# Substitutions in a minibinder against a bacterial mobilisation domain protein

The target is a bacterial mobilisation domain-containing protein from Hyphomicrobiales.

Target sequence: MGSERRKTTELVTIRVTPDDHARIVEAGAAHGLGPSSFARVAVCQAVGLAAPDVRRKPDPKQRDLARILGELGRIGSNVNQVARVANATGDVASLVAVDALRDQLEELTRAVLELR

Starting binder sequence: SKKGIKRGLRSLANIIIAFFALYAPDLDPDEVERKVKKKMKALIKATSKEEALEKAKELADLFKDGYDPNNEEAFRDAETLKLLIFILAEELF

Predicted starting complex, target first:
Amino acid sequence: MGSERRKTTELVTIRVTPDDHARIVEAGAAHGLGPSSFARVAVCQAVGLAAPDVRRKPDPKQRDLARILGELGRIGSNVNQVARVANATGDVASLVAVDALRDQLEELTRAVLELR
Amino acid sequence: SKKGIKRGLRSLANIIIAFFALYAPDLDPDEVERKVKKKMKALIKATSKEEALEKAKELADLFKDGYDPNNEEAFRDAETLKLLIFILAEELF
């Protein structure tokens, strides 16, 4: 199993109750980690070892917030395109409405960023 | 902050009104504005998470008709705005 390219070669096995297993899984998920990776980080910390190199899964809420910020950016880009056409055609009423909408998008984006 | 969330919800209300003005032109714009602002005000004034989520659902229900769900841009924007209603409502508490 272990080789010079593989850094981890030893296995520590623990048996836990179903309830403890569920709590370990939940705690790991809160940190974007599977239960084995979470346990490895926790054990290394407890014995004073260096933090292990673990791959984190994105927090589902942070993934949703990132996707939403992308969507708000796309909406803002479309609003800016409407502004360019209205400006080129001298449509003052549309420019006023677009400016107000741009301000609202900025405020909403700021509120979403505060959640991250 | 709770104040920041409430500002975000008020901005979201105005963006929802603009969504309906763009994608649901057959609706009366004054009535849309009145309904959206009334339901958002109820959400902002909620006193529990359960009440906030209930008011969020009432606001999201405004998206059930009025625009063509086969319009890809409208559908995509509606889904984004509805998701934001629930995220911000939950974060209020």

Every structure and binding effect described here is inferred by computation, not observed in an experiment.

## N14T/I15A/L84Y

On the binder's first helix, Asn14 hydrogen-bonds to target Gln104, and Ile15 packs against Gln104, Leu105 and Leu108. On its fourth helix, Leu84 touches target Ile68 and Leu108.

With N14T/I15A/L84Y, the binder is predicted to bind far less avidly. No reliable pose emerges, so new contacts cannot be read. Alanine may leave a gap and tyrosine may crowd its neighbours, but the effects cannot be separated.

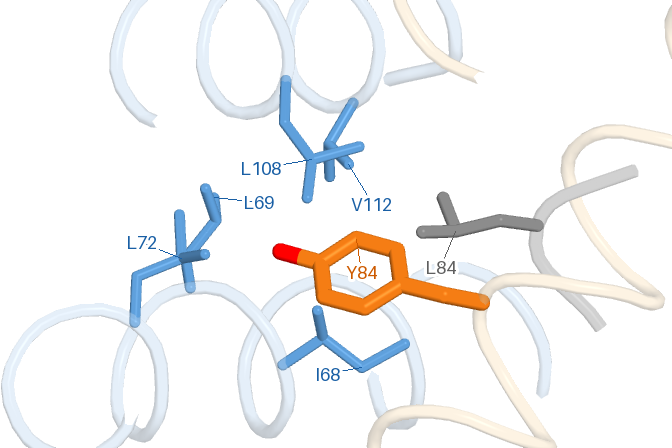
L84Y near target Ile68, Leu72 and Leu108, with the old side chain gray, the new one orange and target residues blue. Each close-up shows one of several predicted models, with close polar atoms joined by dashes; the text counts only contacts that most of the models share.

## L83K/L84F/I87L

Binder Leu83 and Leu84 both rest on target Ile68, while Ile87 meets target Leu65.

For predicted binding, L83K/L84F/I87L is severely detrimental, and the binder's placement becomes uncertain. This variant shares an aromatic ring at position 84 with the previous one, hinting at limited room there.

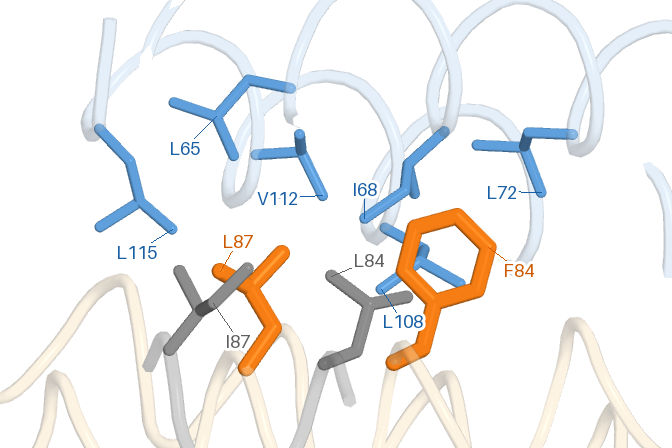
L84F and I87L beside target Leu65, Ile68, Leu72 and Leu108.

## R7F/A18G

In the first helix, binder Arg7 forms a salt bridge with target Glu107, and Ala18 touches target Leu101.

R7F/A18G seems to diminish modelled affinity. Neither new residue keeps a steady contact, although binder Ile15 now reaches Leu101. Phenylalanine cannot pair with a charge, and glycine tends to destabilise helices, so either could be responsible.

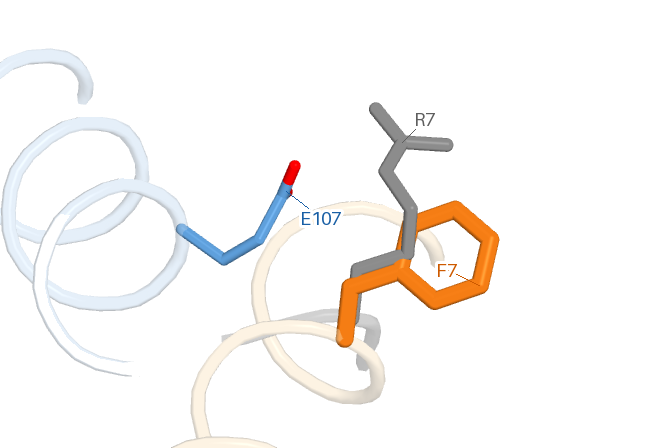
R7F and target Glu107.

## L83K/L88F

Binder Leu83 lies against target Ile68, while Leu88, also on the fourth helix, only grazes target Leu108 and Leu115.

Predicted affinity increases, and L83K/L88F becomes the working design. Lys83 retains the Ile68 contact and adds a salt bridge to target Asp64, while Phe88 spreads across target Leu108, Ala111, Val112 and Leu115. Lysine plausibly suits an edge where its carbon chain can pack and its tip can reach an acid, and the ring covers more hydrophobic surface. Either may supply the gain.

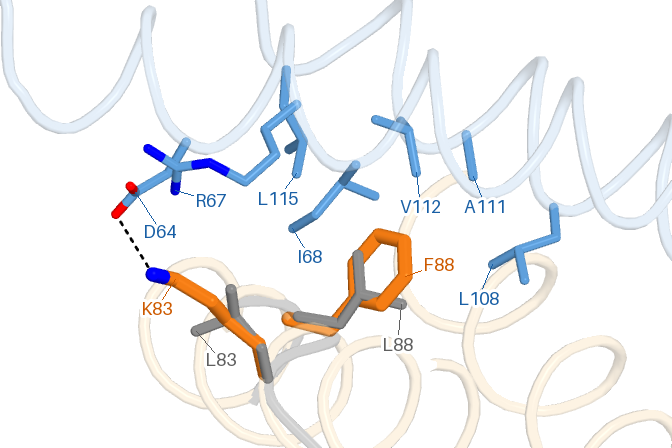
L88F and L83K with target Asp64, Ile68, Ala111, Val112 and Leu115.

## L12N/R76T

Binder Leu12 packs against target Leu108. Binder Arg76 pairs with target Glu71 but also sits near the like charge of target Arg74.

With L12N/R76T, the model expects less avid binding. Both new side chains make only glancing contact, and binder Phe88 loses target Val112. Giving up hydrophobic packing and a salt bridge probably outweighs any relief from repulsion.

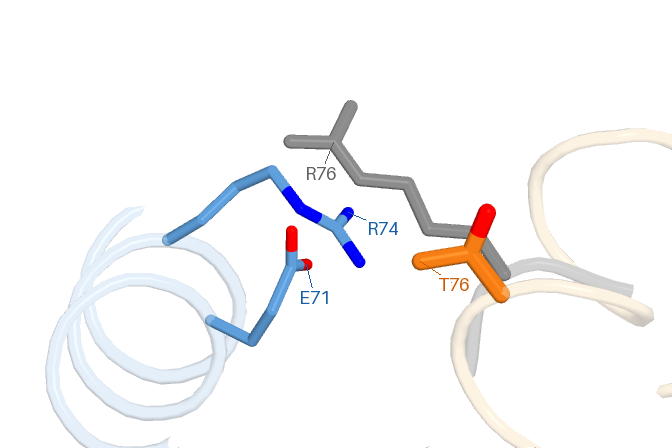
R76T with target Glu71 and Arg74.

## R76A/D77Q/L84F

Binder Arg76 and Asp77 form salt bridges with target Glu71 and Arg74, respectively, and Leu84 sits between target Ile68 and Leu108.

R76A/D77Q/L84F is computed to be highly detrimental to binding and yields no dependable pose. It removes both charges and again puts a ring at position 84, so the cause is ambiguous.

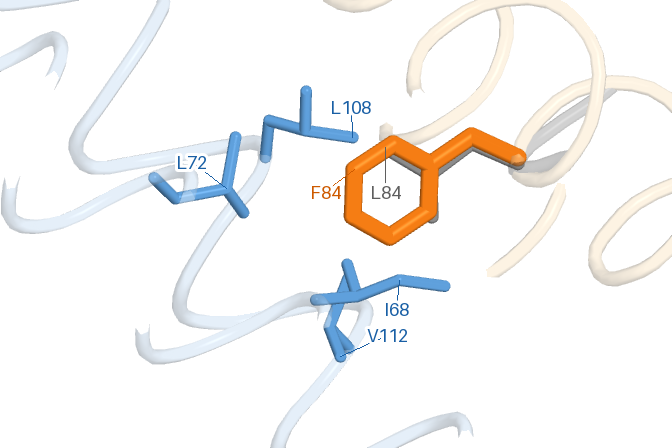
L84F, laid onto the earlier design's pose, among target Ile68, Leu72, Leu108 and Val112.

## S11T/K83R/F88K

Binder Ser11 hydrogen-bonds to target Gln104, Lys83 pairs with target Asp64, and Phe88 covers the patch around target Val112.

S11T/K83R/F88K seems to cut predicted affinity sharply, leaving the docking unresolved. Lys88 is the likeliest culprit, since it would put a charge against a hydrophobic surface, though it is not tested alone.

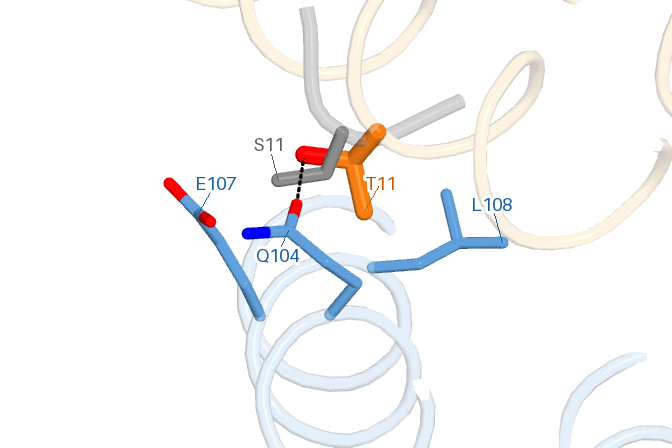
S11T near target Gln104, Glu107 and Leu108.

## G4M/I15T/R76E

Binder Gly4, early in the first helix, scarcely reaches target Ala111 and Glu114. Ile15 packs on target Gln104, Leu105 and Leu108, and Arg76 faces target Glu71 and Arg74.

Computed affinity rises, and G4M/I15T/R76E joins the working design. Met4 packs on Glu114, and Thr15 hydrogen-bonds to the Gln104 backbone while still touching Leu108. Glu76 forms a salt bridge with Arg74 and a hydrogen bond with target Asn78.

The first helix also appears to settle differently: binder Leu22 gains target Ala97 and Val98, Ser11 trades Gln104 for the Leu108 backbone, and Arg7 loses its salt bridge. Turning repulsion from Arg74 into attraction is a plausible benefit, but the substitutions share the credit.

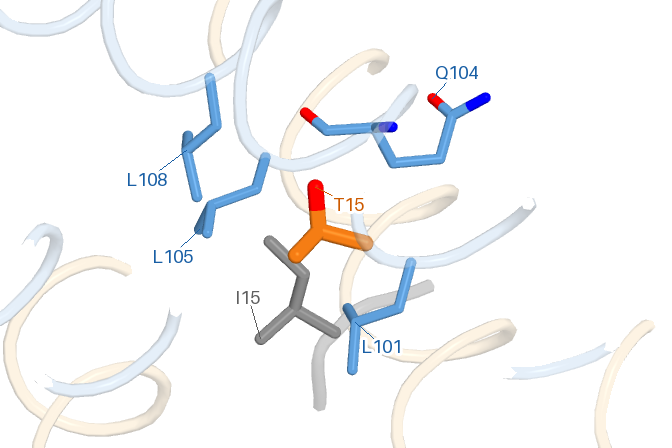
I15T with target Leu101, Gln104, Leu105 and Leu108.

## M4K/T15I/L22E

Binder Met4 touches target Glu114, Thr15 bonds to the target's Gln104 backbone, and Leu22 rests on target Ala97 and Val98.

With M4K/T15I/L22E, the binder may well bind much less avidly, according to the model. Lys4 gains a salt bridge to Glu114, and some original first-helix contacts return, but Ile15 cannot make threonine's hydrogen bond and Glu22 finds no steady partner. Those losses likely outweigh the new charge pairs.

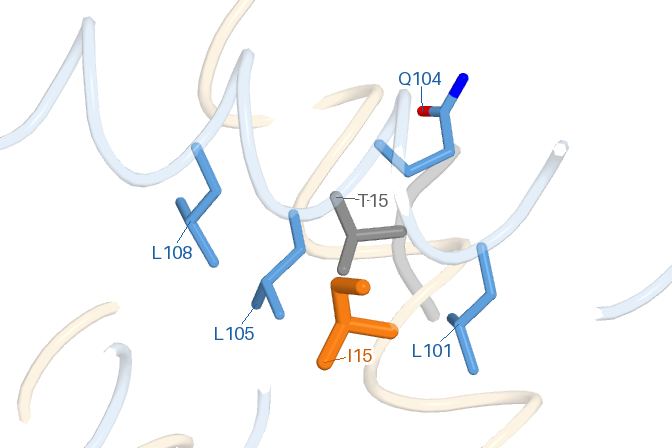
T15I beside target Leu101, Gln104, Leu105 and Leu108.

## F88L/F93N

Binder Phe88 contacts target Ala111, Val112 and Leu115. Phe93, at the binder's tail, has no consistent target contact.

For predicted binding, F88L/F93N is roughly neutral, and the working design stands. Asn93 stays clear of the target and Leu88 only brushes Leu115, while binder Ile5 gains packing there. The ring therefore looks dispensable in this background, perhaps because other contacts compensate.

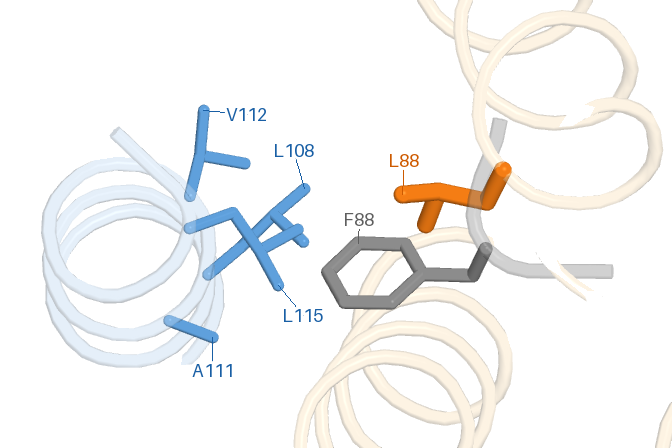
F88L with target Leu108, Ala111, Val112 and Leu115.

## G8Q/E76D/L84H

Binder Gly8 lies just within reach of target Leu108 and Ala111. Glu76 engages target Arg74 and Asn78, and Leu84 packs among target Ile68, Leu72 and Leu108.

G8Q/E76D/L84H seems to weaken modelled affinity greatly, and no trustworthy pose remains. Glutamine may crowd the interface, aspartate may fall short, or histidine's polar ring may fit poorly among hydrophobic residues.

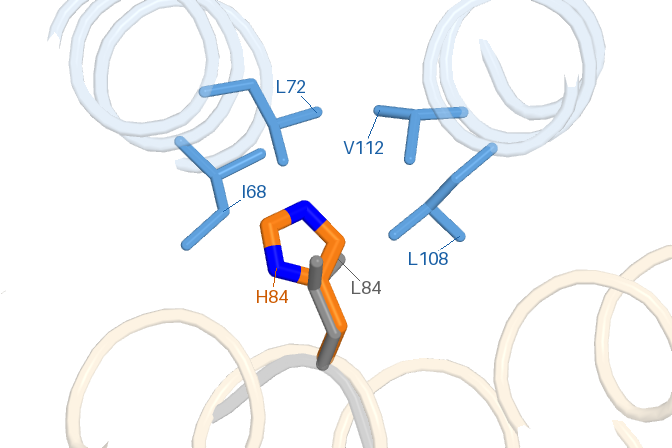
L84H, superposed on the earlier design's pose, with target Ile68, Leu72, Leu108 and Val112.

## I5M/S11T/K83R

Binder Ile5 grazes target Leu115, and Ser11 bonds to the target's Leu108 backbone. Lys83 by now pairs with target Glu71 while touching Ile68.

Predicted affinity falls below that of the working design. Met5 packs on Leu115 and Thr11 on target Glu107 and Leu108, but the backbone hydrogen bonds from positions 11 and 15 disappear. Arg83 keeps the salt bridge yet leaves Ile68 and approaches target Arg67, where repulsion may contribute to the loss.

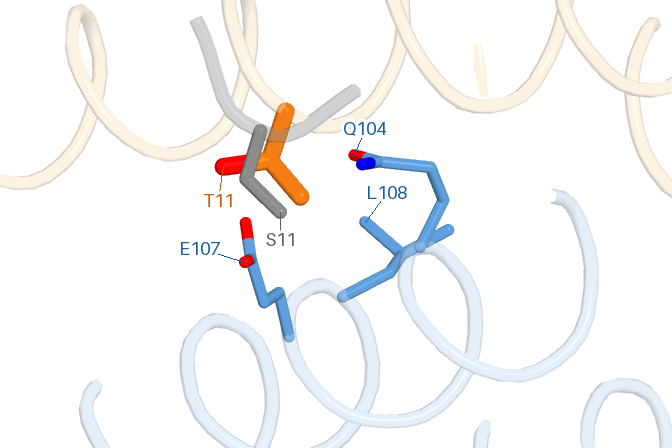
S11T alongside target Gln104, Glu107 and Leu108.

## M4K/T15S

Binder Met4 packs on target Glu114, while Thr15 both bonds to the target's Gln104 backbone and touches Leu108.

With M4K/T15S, binding is expected to be less avid. Lys4 hardly reaches Glu114, and Ser15 keeps the hydrogen bond but loses Leu108. Threonine's methyl group may matter alongside its hydroxyl, although losing methionine could also explain the drop.

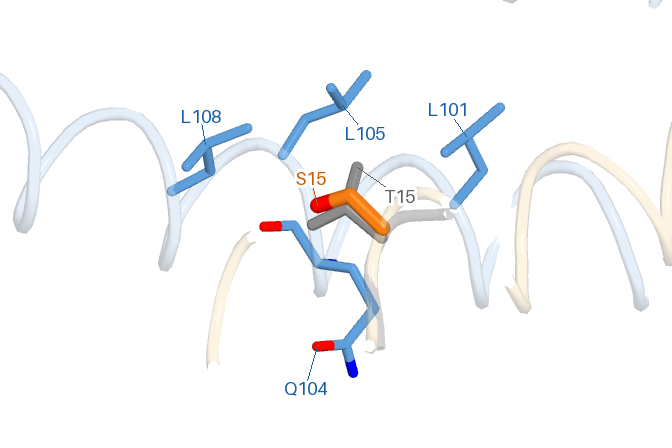
T15S near target Leu101, Gln104, Leu105 and Leu108.

## A21I/L81Y/E91V

Binder Ala21 sits just short of target Ala97, and Leu81 packs on target Ile75. Glu91 pairs with target Lys61 and touches Leu115.

In the prediction, A21I/L81Y/E91V is very detrimental to binding, with no settled pose. Extra bulk at position 21 or 81 may keep the helices from seating, and the salt bridge is also removed.

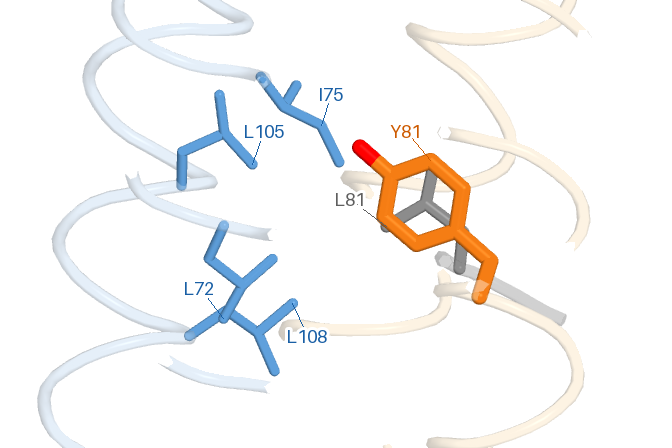
L81Y among target Leu72, Ile75, Leu105 and Leu108.

## N70D/F93N

Binder Asn70 and Phe93 both lie in loop regions without steady target contacts.

N70D/F93N seems to leave predicted affinity intact and is not carried forward. Neither replacement engages the target, which probably explains the tolerance, though binder Glu91 slips off target Leu115.

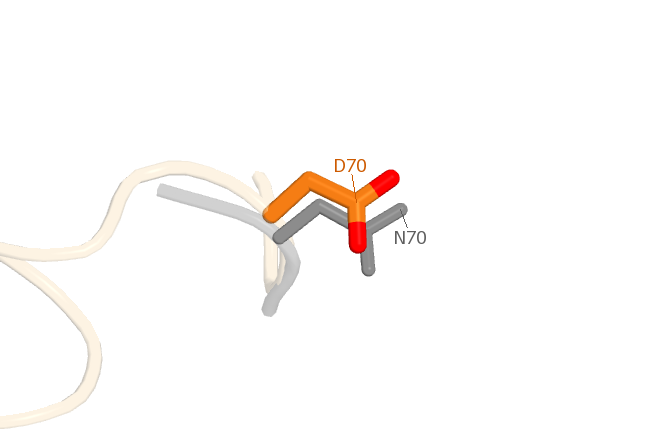
N70D, with no target residue close enough to draw.

## S11T/F88L

Binder Ser11 bonds to the target's Leu108 backbone, and Phe88 covers target Ala111, Val112 and Leu115.

Computed affinity about matches the working design, which is retained. Thr11 exchanges the hydrogen bond for packing on target Glu107 and Leu108. Leu88 makes little contact, but binder Met4 and Leu84 pick up Leu115 and Val112, respectively. Threonine thus appears tolerable, pointing to its partner substitutions in the earlier variants that contained it.

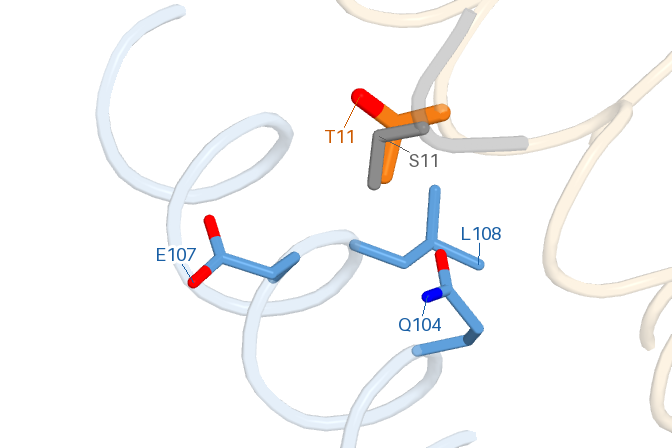
S11T with target Gln104, Glu107 and Leu108.

## I5V/E91T

Binder Ile5 lightly touches target Leu115, and Glu91 forms a salt bridge with target Lys61.

With I5V/E91T, the binder is predicted to bind much as before, so neither substitution is kept. Val5 and Thr91 only skim the target, while binder Phe88 regains target Leu108. The Lys61 salt bridge apparently contributes little, making bulk the likelier problem in A21I/L81Y/E91V.

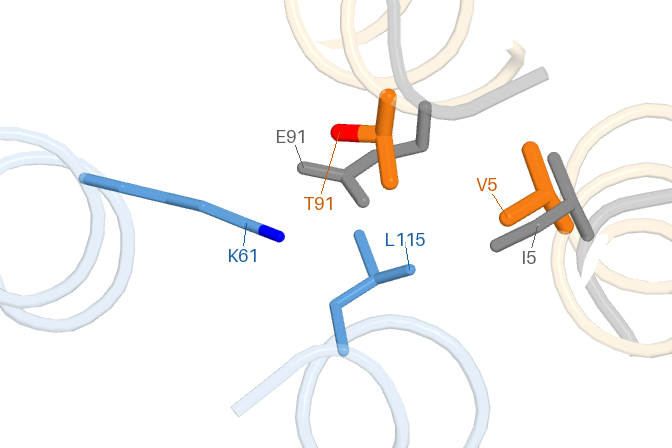
E91T and I5V near target Lys61 and Leu115.

## What the target wants from a binder

The best design carries G4M/I15T/R76E/L83K/L88F. It is predicted to bind far better than the starting binder, with a confidently modelled interface.

Final binder sequence: SKKMIKRGLRSLANTIIAFFALYAPDLDPDEVERKVKKKMKALIKATSKEEALEKAKELADLFKDGYDPNNEEAFEDAETLKKLIFIFAEELF

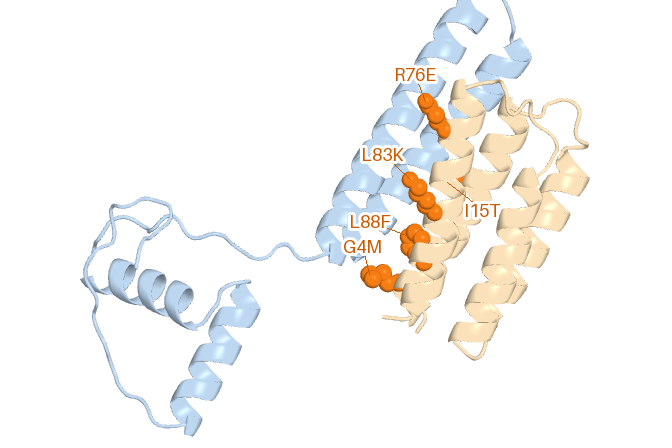
The whole final complex, with the target pale blue, the binder pale orange and side chains that differ from the start shown as orange spheres.

The predictions favor a largely aliphatic centre: binder Leu12 against target Leu108, Leu22 against Ala97 and Val98, Leu81 against Ile75, and Leu84 and Ile87 around Ile68. Position 88 takes phenylalanine or leucine near target Leu115. On the first helix, the favored pairing is methionine at 4, packing on target Glu114, with threonine at 15, offering a hydroxyl to the Gln104 backbone and a methyl to Leu108. Along the polar edge, binder Glu76 and Asp77 suit target Arg74 and Asn78, while Lys83 combines packing with a nearby acid.

Binder positions 70, 91 and 93 tolerate the polar replacements seen in the neutral variants, and position 11 accepts serine or threonine. The predictions argue against rings at 81 or 84, charges at 22 or 88, and replacing Leu12 with a polar residue or Thr15 with a smaller one. Position 84 gives the most consistent warning, since every variant with a ring there loses its pose. All these substitutions arrive in combinations, so each preference remains an inference.